The target is a protein containing a polymerase beta nucleotidyltransferase domain, and the sequence used here may cover only that domain. Its binding site combines the face of a helix, a neighboring strand and nearby loops. The binder is a helical minibinder of 73 residues.

Target sequence: MNTTKHSLKLSQKEAVVKKISSYLHGECDEITAAYLFGSFVTEDSFADIDLGIITNVEPESSLNYELNLESKLERVIKYPMDIRIINRAPLSFCQSVIRNGRIVVDRDPNMRADFEGLILKKYFDFAPFHRRYLQEVINAPI

Starting binder: MPSPEARRLLRELLRAMAIARSGDDDDDDNAIARALRRPGGREKIMRKLSYYFKYDQDAFYLMALALLEYARA

Predicted starting complex, target first:
């Protein structure tokens, strides 16, 4: 469990963002869009750096791909990363990423706009059911 | 019933656990097995799996049980 918090000045955060963006552009041609999100973007301190990615071809193993990319990027930037492929992630997660995220890779802006539009449409169509499902999960017997 | 994606992920996890326990070096490409061998690796994998917590409780439960069984062996 990573319990260490980091706090960086804005200029230091921007340097980290540039390293991440440069790495993804140079080494990860399959990544068509990437968002930084979470506390690294929205708060003064963070435990890890959250990255949501859209790939042009989904890997056979999303978990293996994510862990491998995390390991490679962590060597470059020296901060823990949490990387998630969002091509088929749950709607509430995708909506959170696109609402609060900062774009760092945008190879296909039309595809990204289509993805964001679809997520927002589906999210608002399913919001009442999602809330009910969470209530059922909370109330389920152990 | 876990989704097909969740079942595939569970199979992947079980295979990586077997690789991690064996100490076999021929799977350098298996990032899950490498993560399992590191201190805090199980917790990191649990954190990554937690996104199923809200939407596929059966899959998350099965994966958590698998990771607990790995820890006890």
């Amino acid at each position: 469990m990573n319990t260490t918090k980091h706090s960086l000045k804005l200029s230091q955060k921007e340097a980290v963002v540039k390293k991440i963006s440069s790495y993804l552009h140079g080494e990860c041609d399959e990544i068509t869009a990437a968002y930084l999100f979470g506390s690294f973007v929205t708060e003064d301190s963070f435990a890890d750096i959250d990255l949501g990615i859209i790939t042009n071809v989904e890997p056979e193993s999303s978990l293996n791909y994510e862990l491998n990319l995390e390991s490679k990027l962590e060597r470059v930037i020296k901060y823990p990363m949490d990387i998630r492929i969002i091509n088929r992630a749950p709607l509430s997660f995708c909506q959170s990423v696109i609402r609060n995220g900062r774009i760092v890779v945008d190879r296909d802006p039309n595809m990204r706009a289509d993805f964001e539009g679809l997520i927002l449409k589906k999210y608002f169509d399913f919001a009442p059911f999602h809330r009910r499902y969470l209530q059922e999960v909370i109330n389920a017997p152990i | 019933m876990p989704s097909p994606e969740a079942r595939r992920l569970l199979r992947e996890l079980l295979r990586a656990m077997a690789i991690a326990r064996s100490g076999d070096d021929d799977d350098d490409d298996n990032a899950i097995a490498r993560a399992l061998r590191r201190p805090g690796g199980r917790e990191k994998i649990m954190r990554k799996l937690s996104y199923y917590f809200k939407y596929d409780q059966d899959a998350f439960y099965l994966m958590a049980l698998a990771l607990l069984e790995y820890a006890r062996a």

All structures and binding effects here, however plausible, are computed rather than measured. Each round makes one or more swaps in the reference, the best design so far, which is initially the starting binder.

## Round 1: K48H

Lys48, on the binder's third helix, lies against the target's Leu63, Glu66, Leu67 and Glu70. It forms salt bridges with both glutamates and Asp82 and hydrogen bonds to the backbone of Ile83, although it also sits near the like-charged Arg84.

Predicted binding deteriorates after the swap to histidine, and no reliable pose emerges. Histidine is shorter and mostly uncharged, so in this setting it probably cannot make up for the lost salt bridges.

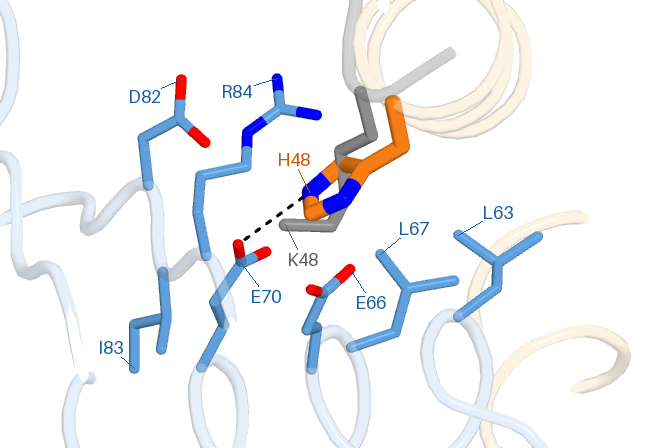
K48H among the target's Glu66, Glu70, Asp82 and Arg84, with the old side chain in gray, the new one in orange and target residues in blue. These views use one predicted model apiece and draw its polar contacts as dashes; a bond that most other predictions lack is treated as absent in the text.

## Round 2: Y52R

Binder Tyr52, one helical turn along, has no lasting contact with the target. The predicted effect of arginine here is roughly neutral, and the reference stays.

Arg52 hydrogen bonds to the target's Ser62, rests on Leu63 and pairs with Glu66. However, binder residues 47, 48 and 51 lose contacts, which may offset these gains.

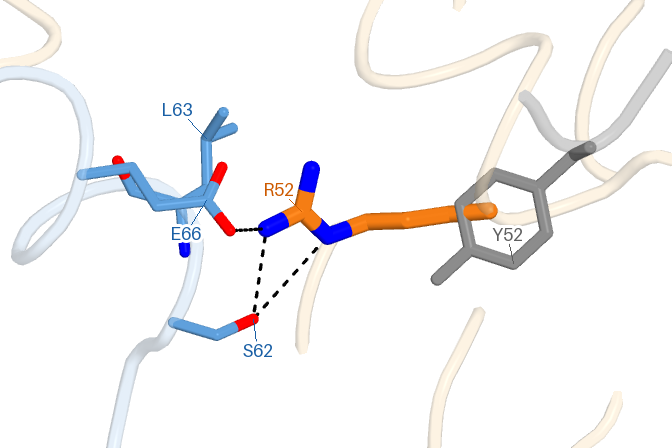
Y52R beside the target's Ser62, Leu63 and Glu66.

## Round 3: E43S

Glu43, also on the binder's third helix, leans on the target's Met1. With serine in its place, predicted affinity falls and the pose becomes uncertain. Serine has less reach and favors helices less, and either could contribute.

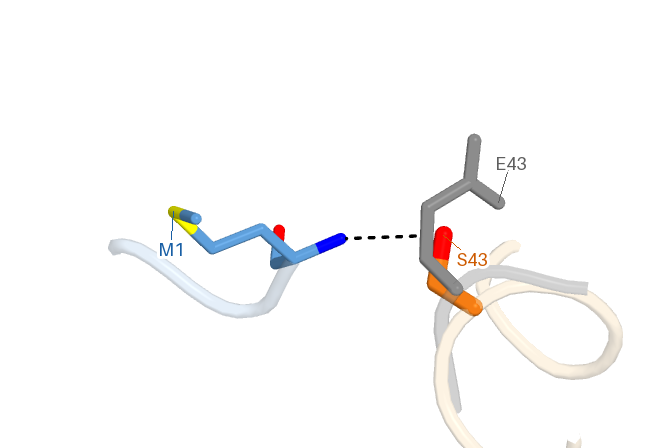
E43S near the target's Met1.

## Round 4: K48V

Valine now replaces binder Lys48, the partner of the target's Glu66, Glu70 and Asp82. Modelled binding deteriorates sharply, with no dependable pose. A short, nonpolar side chain offers these acids neither charge nor hydrogen bonds, which may be why valine fares worse than histidine.

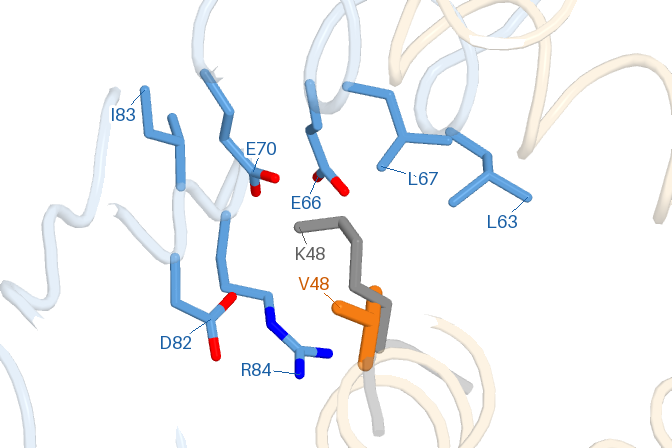
K48V laid onto the reference pose, with the target's Glu66, Glu70 and Asp82.

## Round 5: E43V

Binder Glu43, which touches the target's Met1, becomes valine. Predicted binding weakens, and the binder cannot be placed with confidence. Since a polar and a nonpolar replacement both lose, glutamate's length, charge or helix preference may matter; the Met1 contact alone explains little.

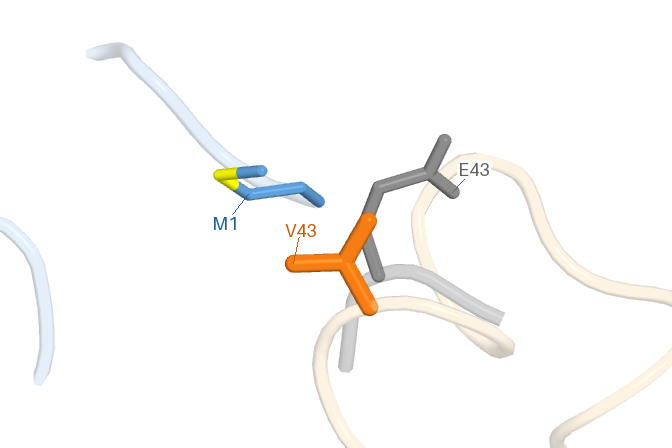
E43V near the target's Met1.

## Round 6: E12A

Glu12, on the binder's first helix, hydrogen bonds to the target's Ser61. The swap to alanine is strongly unfavorable for predicted binding and leaves no trustworthy pose. Alanine cannot make that bond, which suggests that it helps anchor the first helix.

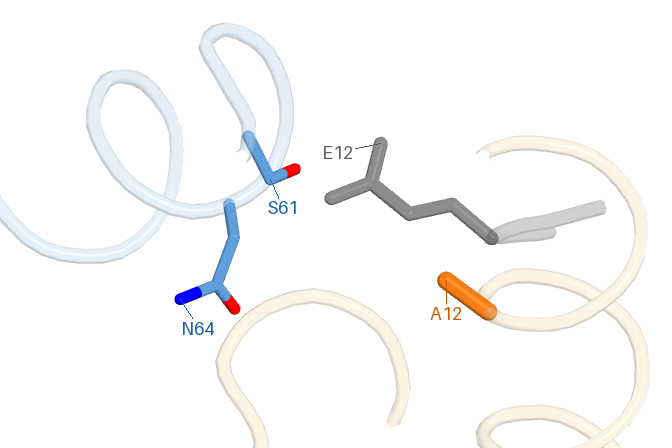
E12A near the target's Ser61 and Asn64.

## Round 7: Y51L

Binder Tyr51 rests against the target's Arg84, Ala89 and Pro90. With leucine here, predicted affinity rises, and this variant becomes the reference.

Leu51 keeps Arg84 and Pro90 and trades Ala89 for Phe93. A compact hydrophobic side chain seems to fit this patch better than a phenol ring. Nearby contacts shift too: binder Tyr52 now reaches the target's Leu63, and binder Lys48 settles against Arg84.

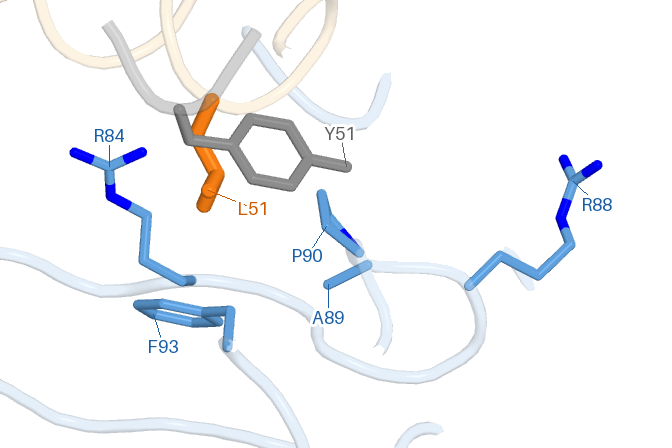
Y51L with the target's Arg84, Ala89, Pro90 and Phe93.

## Round 8: E5Q, L51M and Y52F

In the binder, Glu5 has no stable target contact, Leu51 occupies the patch by Pro90, and Tyr52 lies on Leu63 and Glu66, hydrogen bonding to the latter.

Computed binding deteriorates, and the pose is unresolved. Phenylalanine lacks the hydroxyl for the Glu66 bond, and methionine is more flexible than leucine, but no single swap can be blamed.

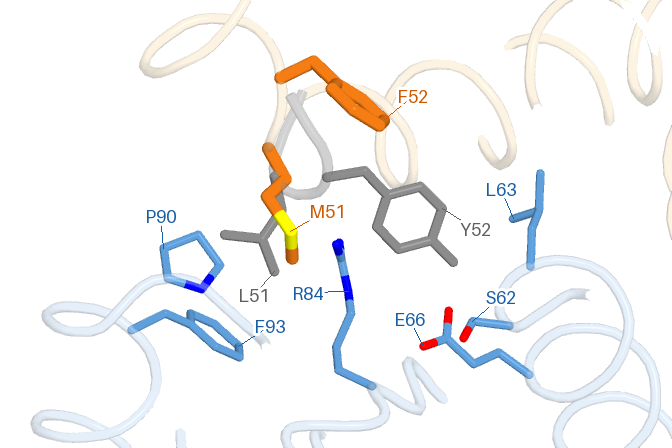
L51M and Y52F with the target's Leu63, Glu66, Pro90 and Phe93.

## Round 9: K48H

Histidine is tried at binder position 48 with Leu51 present. In this reference, Lys48 still pairs with the target's Glu66, Glu70 and Asp82 and lies against Leu63, Leu67 and Arg84. Predicted binding improves, and the swap is carried forward.

His48 hydrogen bonds to Glu66 and Glu70 and nestles against Leu63, Glu66 and Arg84, while binder Arg47 regains a backbone hydrogen bond to Arg84. Only Y51L separates this variant from that of round 1. Perhaps the smaller neighbor lets histidine settle where it can serve the acids without putting a positive charge beside Arg84. A swap's value can depend on its surroundings.

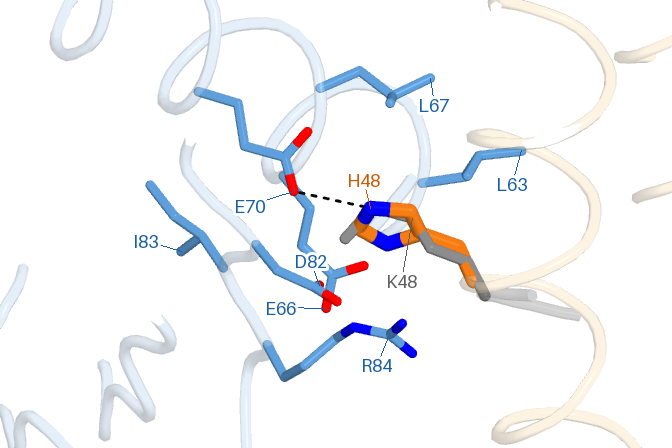
K48H with the target's Leu63, Glu66, Glu70 and Arg84.

## Round 10: A35E, L49I and Y52R

Binder Ala35 and Leu49 only graze the target's Leu67 and Leu63, respectively. Binder Tyr52 lies on Leu63 and Glu66 and hydrogen bonds to Glu66 and the Leu63 backbone.

The combination is highly unfavorable for predicted binding, with no convincing pose. Glu35 would put a charge beside a leucine, and the branched Ile49 may disturb its helix, though the effects cannot be separated.

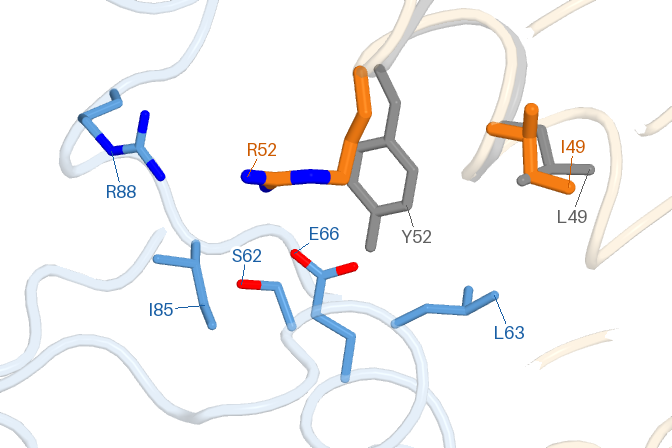
Y52R and L49I near the target's Ser62, Leu63 and Glu66.

## Round 11: D27K

Asp27 sits in an acidic binder loop and makes no persistent target contact. With lysine here, predicted affinity falls steeply and the pose is lost. The contacts do not explain this, though reversing the charge might unsettle the binder's own fold.

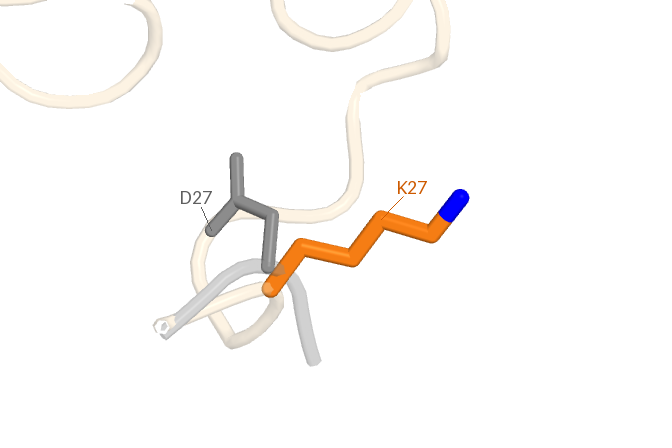
D27K, with no target residue close enough to draw.

## Round 12: D25T, Y52R and F53L

Binder Asp25 and Phe53 have no regular target partners, while Tyr52 packs and hydrogen bonds at the target's Leu63 and Glu66. Modelled binding improves, and all three swaps enter the reference.

Arg52 forms a salt bridge with Glu66, hydrogen bonds to the Ser62 backbone and lies along Ser62 and Leu63. Binder Lys44 also regains a salt bridge with Glu74 that was lost in round 7. Thr25 and Leu53 have no steady target contacts. Arginine looks well matched here, but it was neutral alone in round 2 and part of a loss in round 10, so the credit belongs to the set.

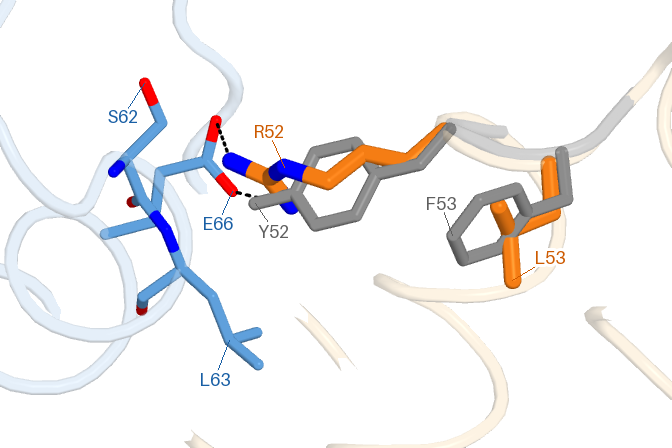
Y52R and F53L near the target's Ser62, Leu63 and Glu66.

## Round 13: K44L

Binder Lys44 stretches across the target's Leu67 and Glu70 and forms salt bridges with Glu70 and Glu74. Predicted binding deteriorates greatly with leucine, and no firm pose remains. Leucine could still touch Leu67, but it would leave the acids without this positive partner, the likely cause.

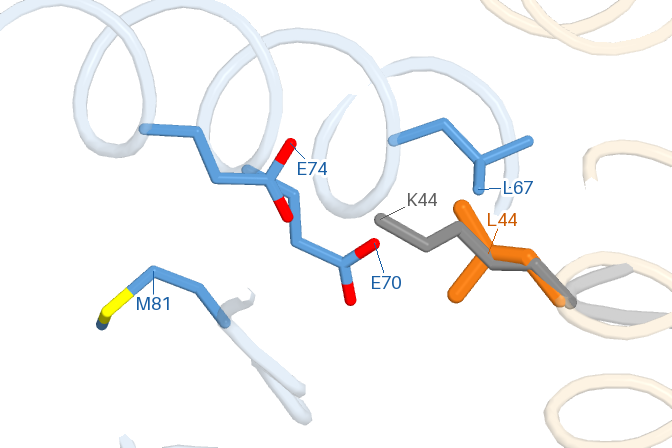
K44L laid onto the reference pose, with the target's Leu67, Glu70 and Glu74.

## Round 14: L9Q, A31R and A35V

Binder Leu9 touches the target's Leu63. On the binder's second helix, Ala31 fits against Asn64, Leu67 and Asn68, its backbone hydrogen bonding to Asn64, and Ala35 brushes Leu67.

The predicted effect is strongly unfavorable, and the pose is uncertain. Glutamine may weaken the hydrophobic contact, and larger residues at the two alanines may crowd the target helix. None of these swaps is tested alone.

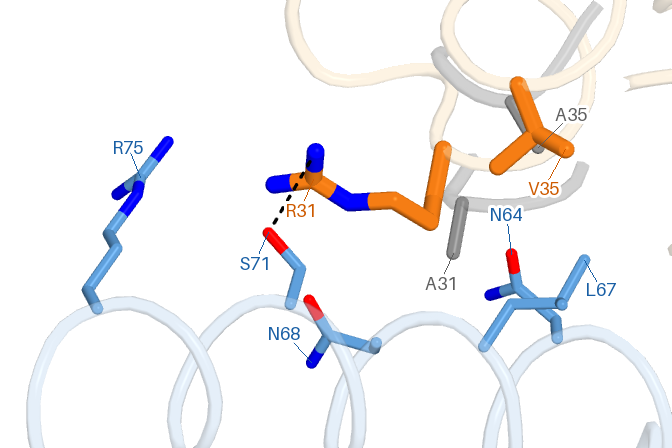
A31R and A35V facing the target's Asn64, Leu67 and Asn68.

## Round 15: I32H, K44Y and L51M

Binder Ile32 covers the target's Leu63, Asn64 and Leu67, Lys44 pairs with Glu70 and Glu74, and Leu51 meets Arg84, Pro90 and Phe93.

Predicted affinity drops a long way, with no credible pose. Losing the charge at position 44 is consistent with round 13, but a polar ring at 32 or methionine at 51 could also contribute.

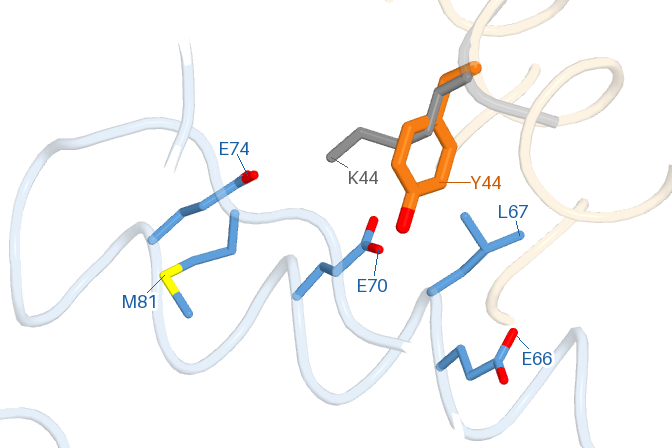
K44Y laid onto the reference pose, with the target's Leu67, Glu70 and Glu74.

## Round 16: R11D

Arg11, on the binder's first helix, has no sustained target contact. With aspartate here, computed binding improves, and the swap is kept. Asp11 has no steady target partner either, so the contacts give no explanation; altered charge balance within the binder is one possibility.

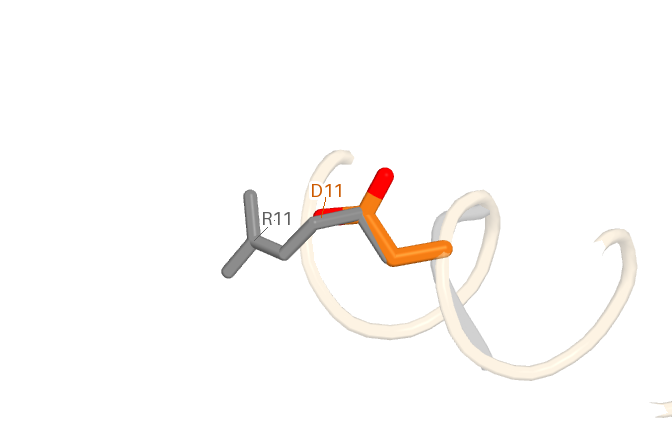
R11D, with no target residue close enough to draw.

## What the target wants

The best design is that of round 16, carrying R11D, D25T, K48H, Y51L, Y52R and F53L. It is predicted to bind far better than the starting binder, with a confidently modelled interface.

Final binder: MPSPEARRLLDELLRAMAIARSGDTDDDDNAIARALRRPGGREKIMRHLSLRLKYDQDAFYLMALALLEYARA

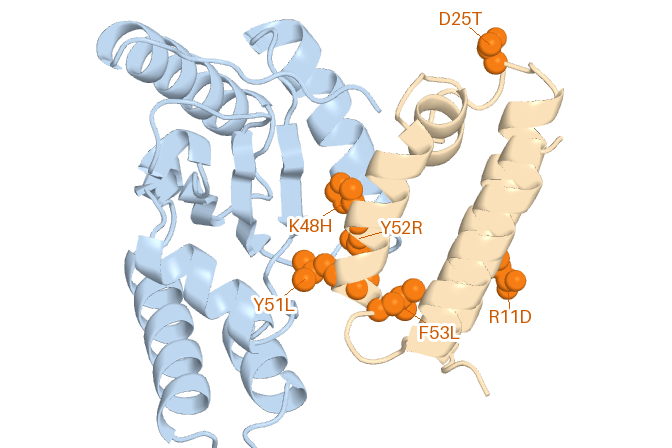
The final complex, with the target in pale blue, the binder in pale orange and side chains that differ from the start as orange spheres.

The predictions favor hydrophobic cover for the target's Leu63 and Leu67, supplied by binder Leu9, Ile32 and the small Ala31. Along the target's acidic stripe of Glu66, Glu70 and Glu74, they favor positive or hydrogen-bonding side chains: lysine at binder position 44, histidine at 48 once Leu51 is present, and arginine at 52, at least alongside Thr25 and Leu53. The patch formed by the target's Arg84, Pro90 and Phe93 prefers leucine to tyrosine at binder position 51.

Hydrogen bonds complete the rim, from binder Glu12 to the target's Ser61, Arg34 to Asn68, and Lys54 to Ser92; only the first is tested by a swap. The predictions argue against nonpolar residues at binder positions 44 and 48, alanine at 12, serine or valine at 43, and lysine at 27. Positions outside the interface also deserve care, since charge reversals there move predicted binding in both directions.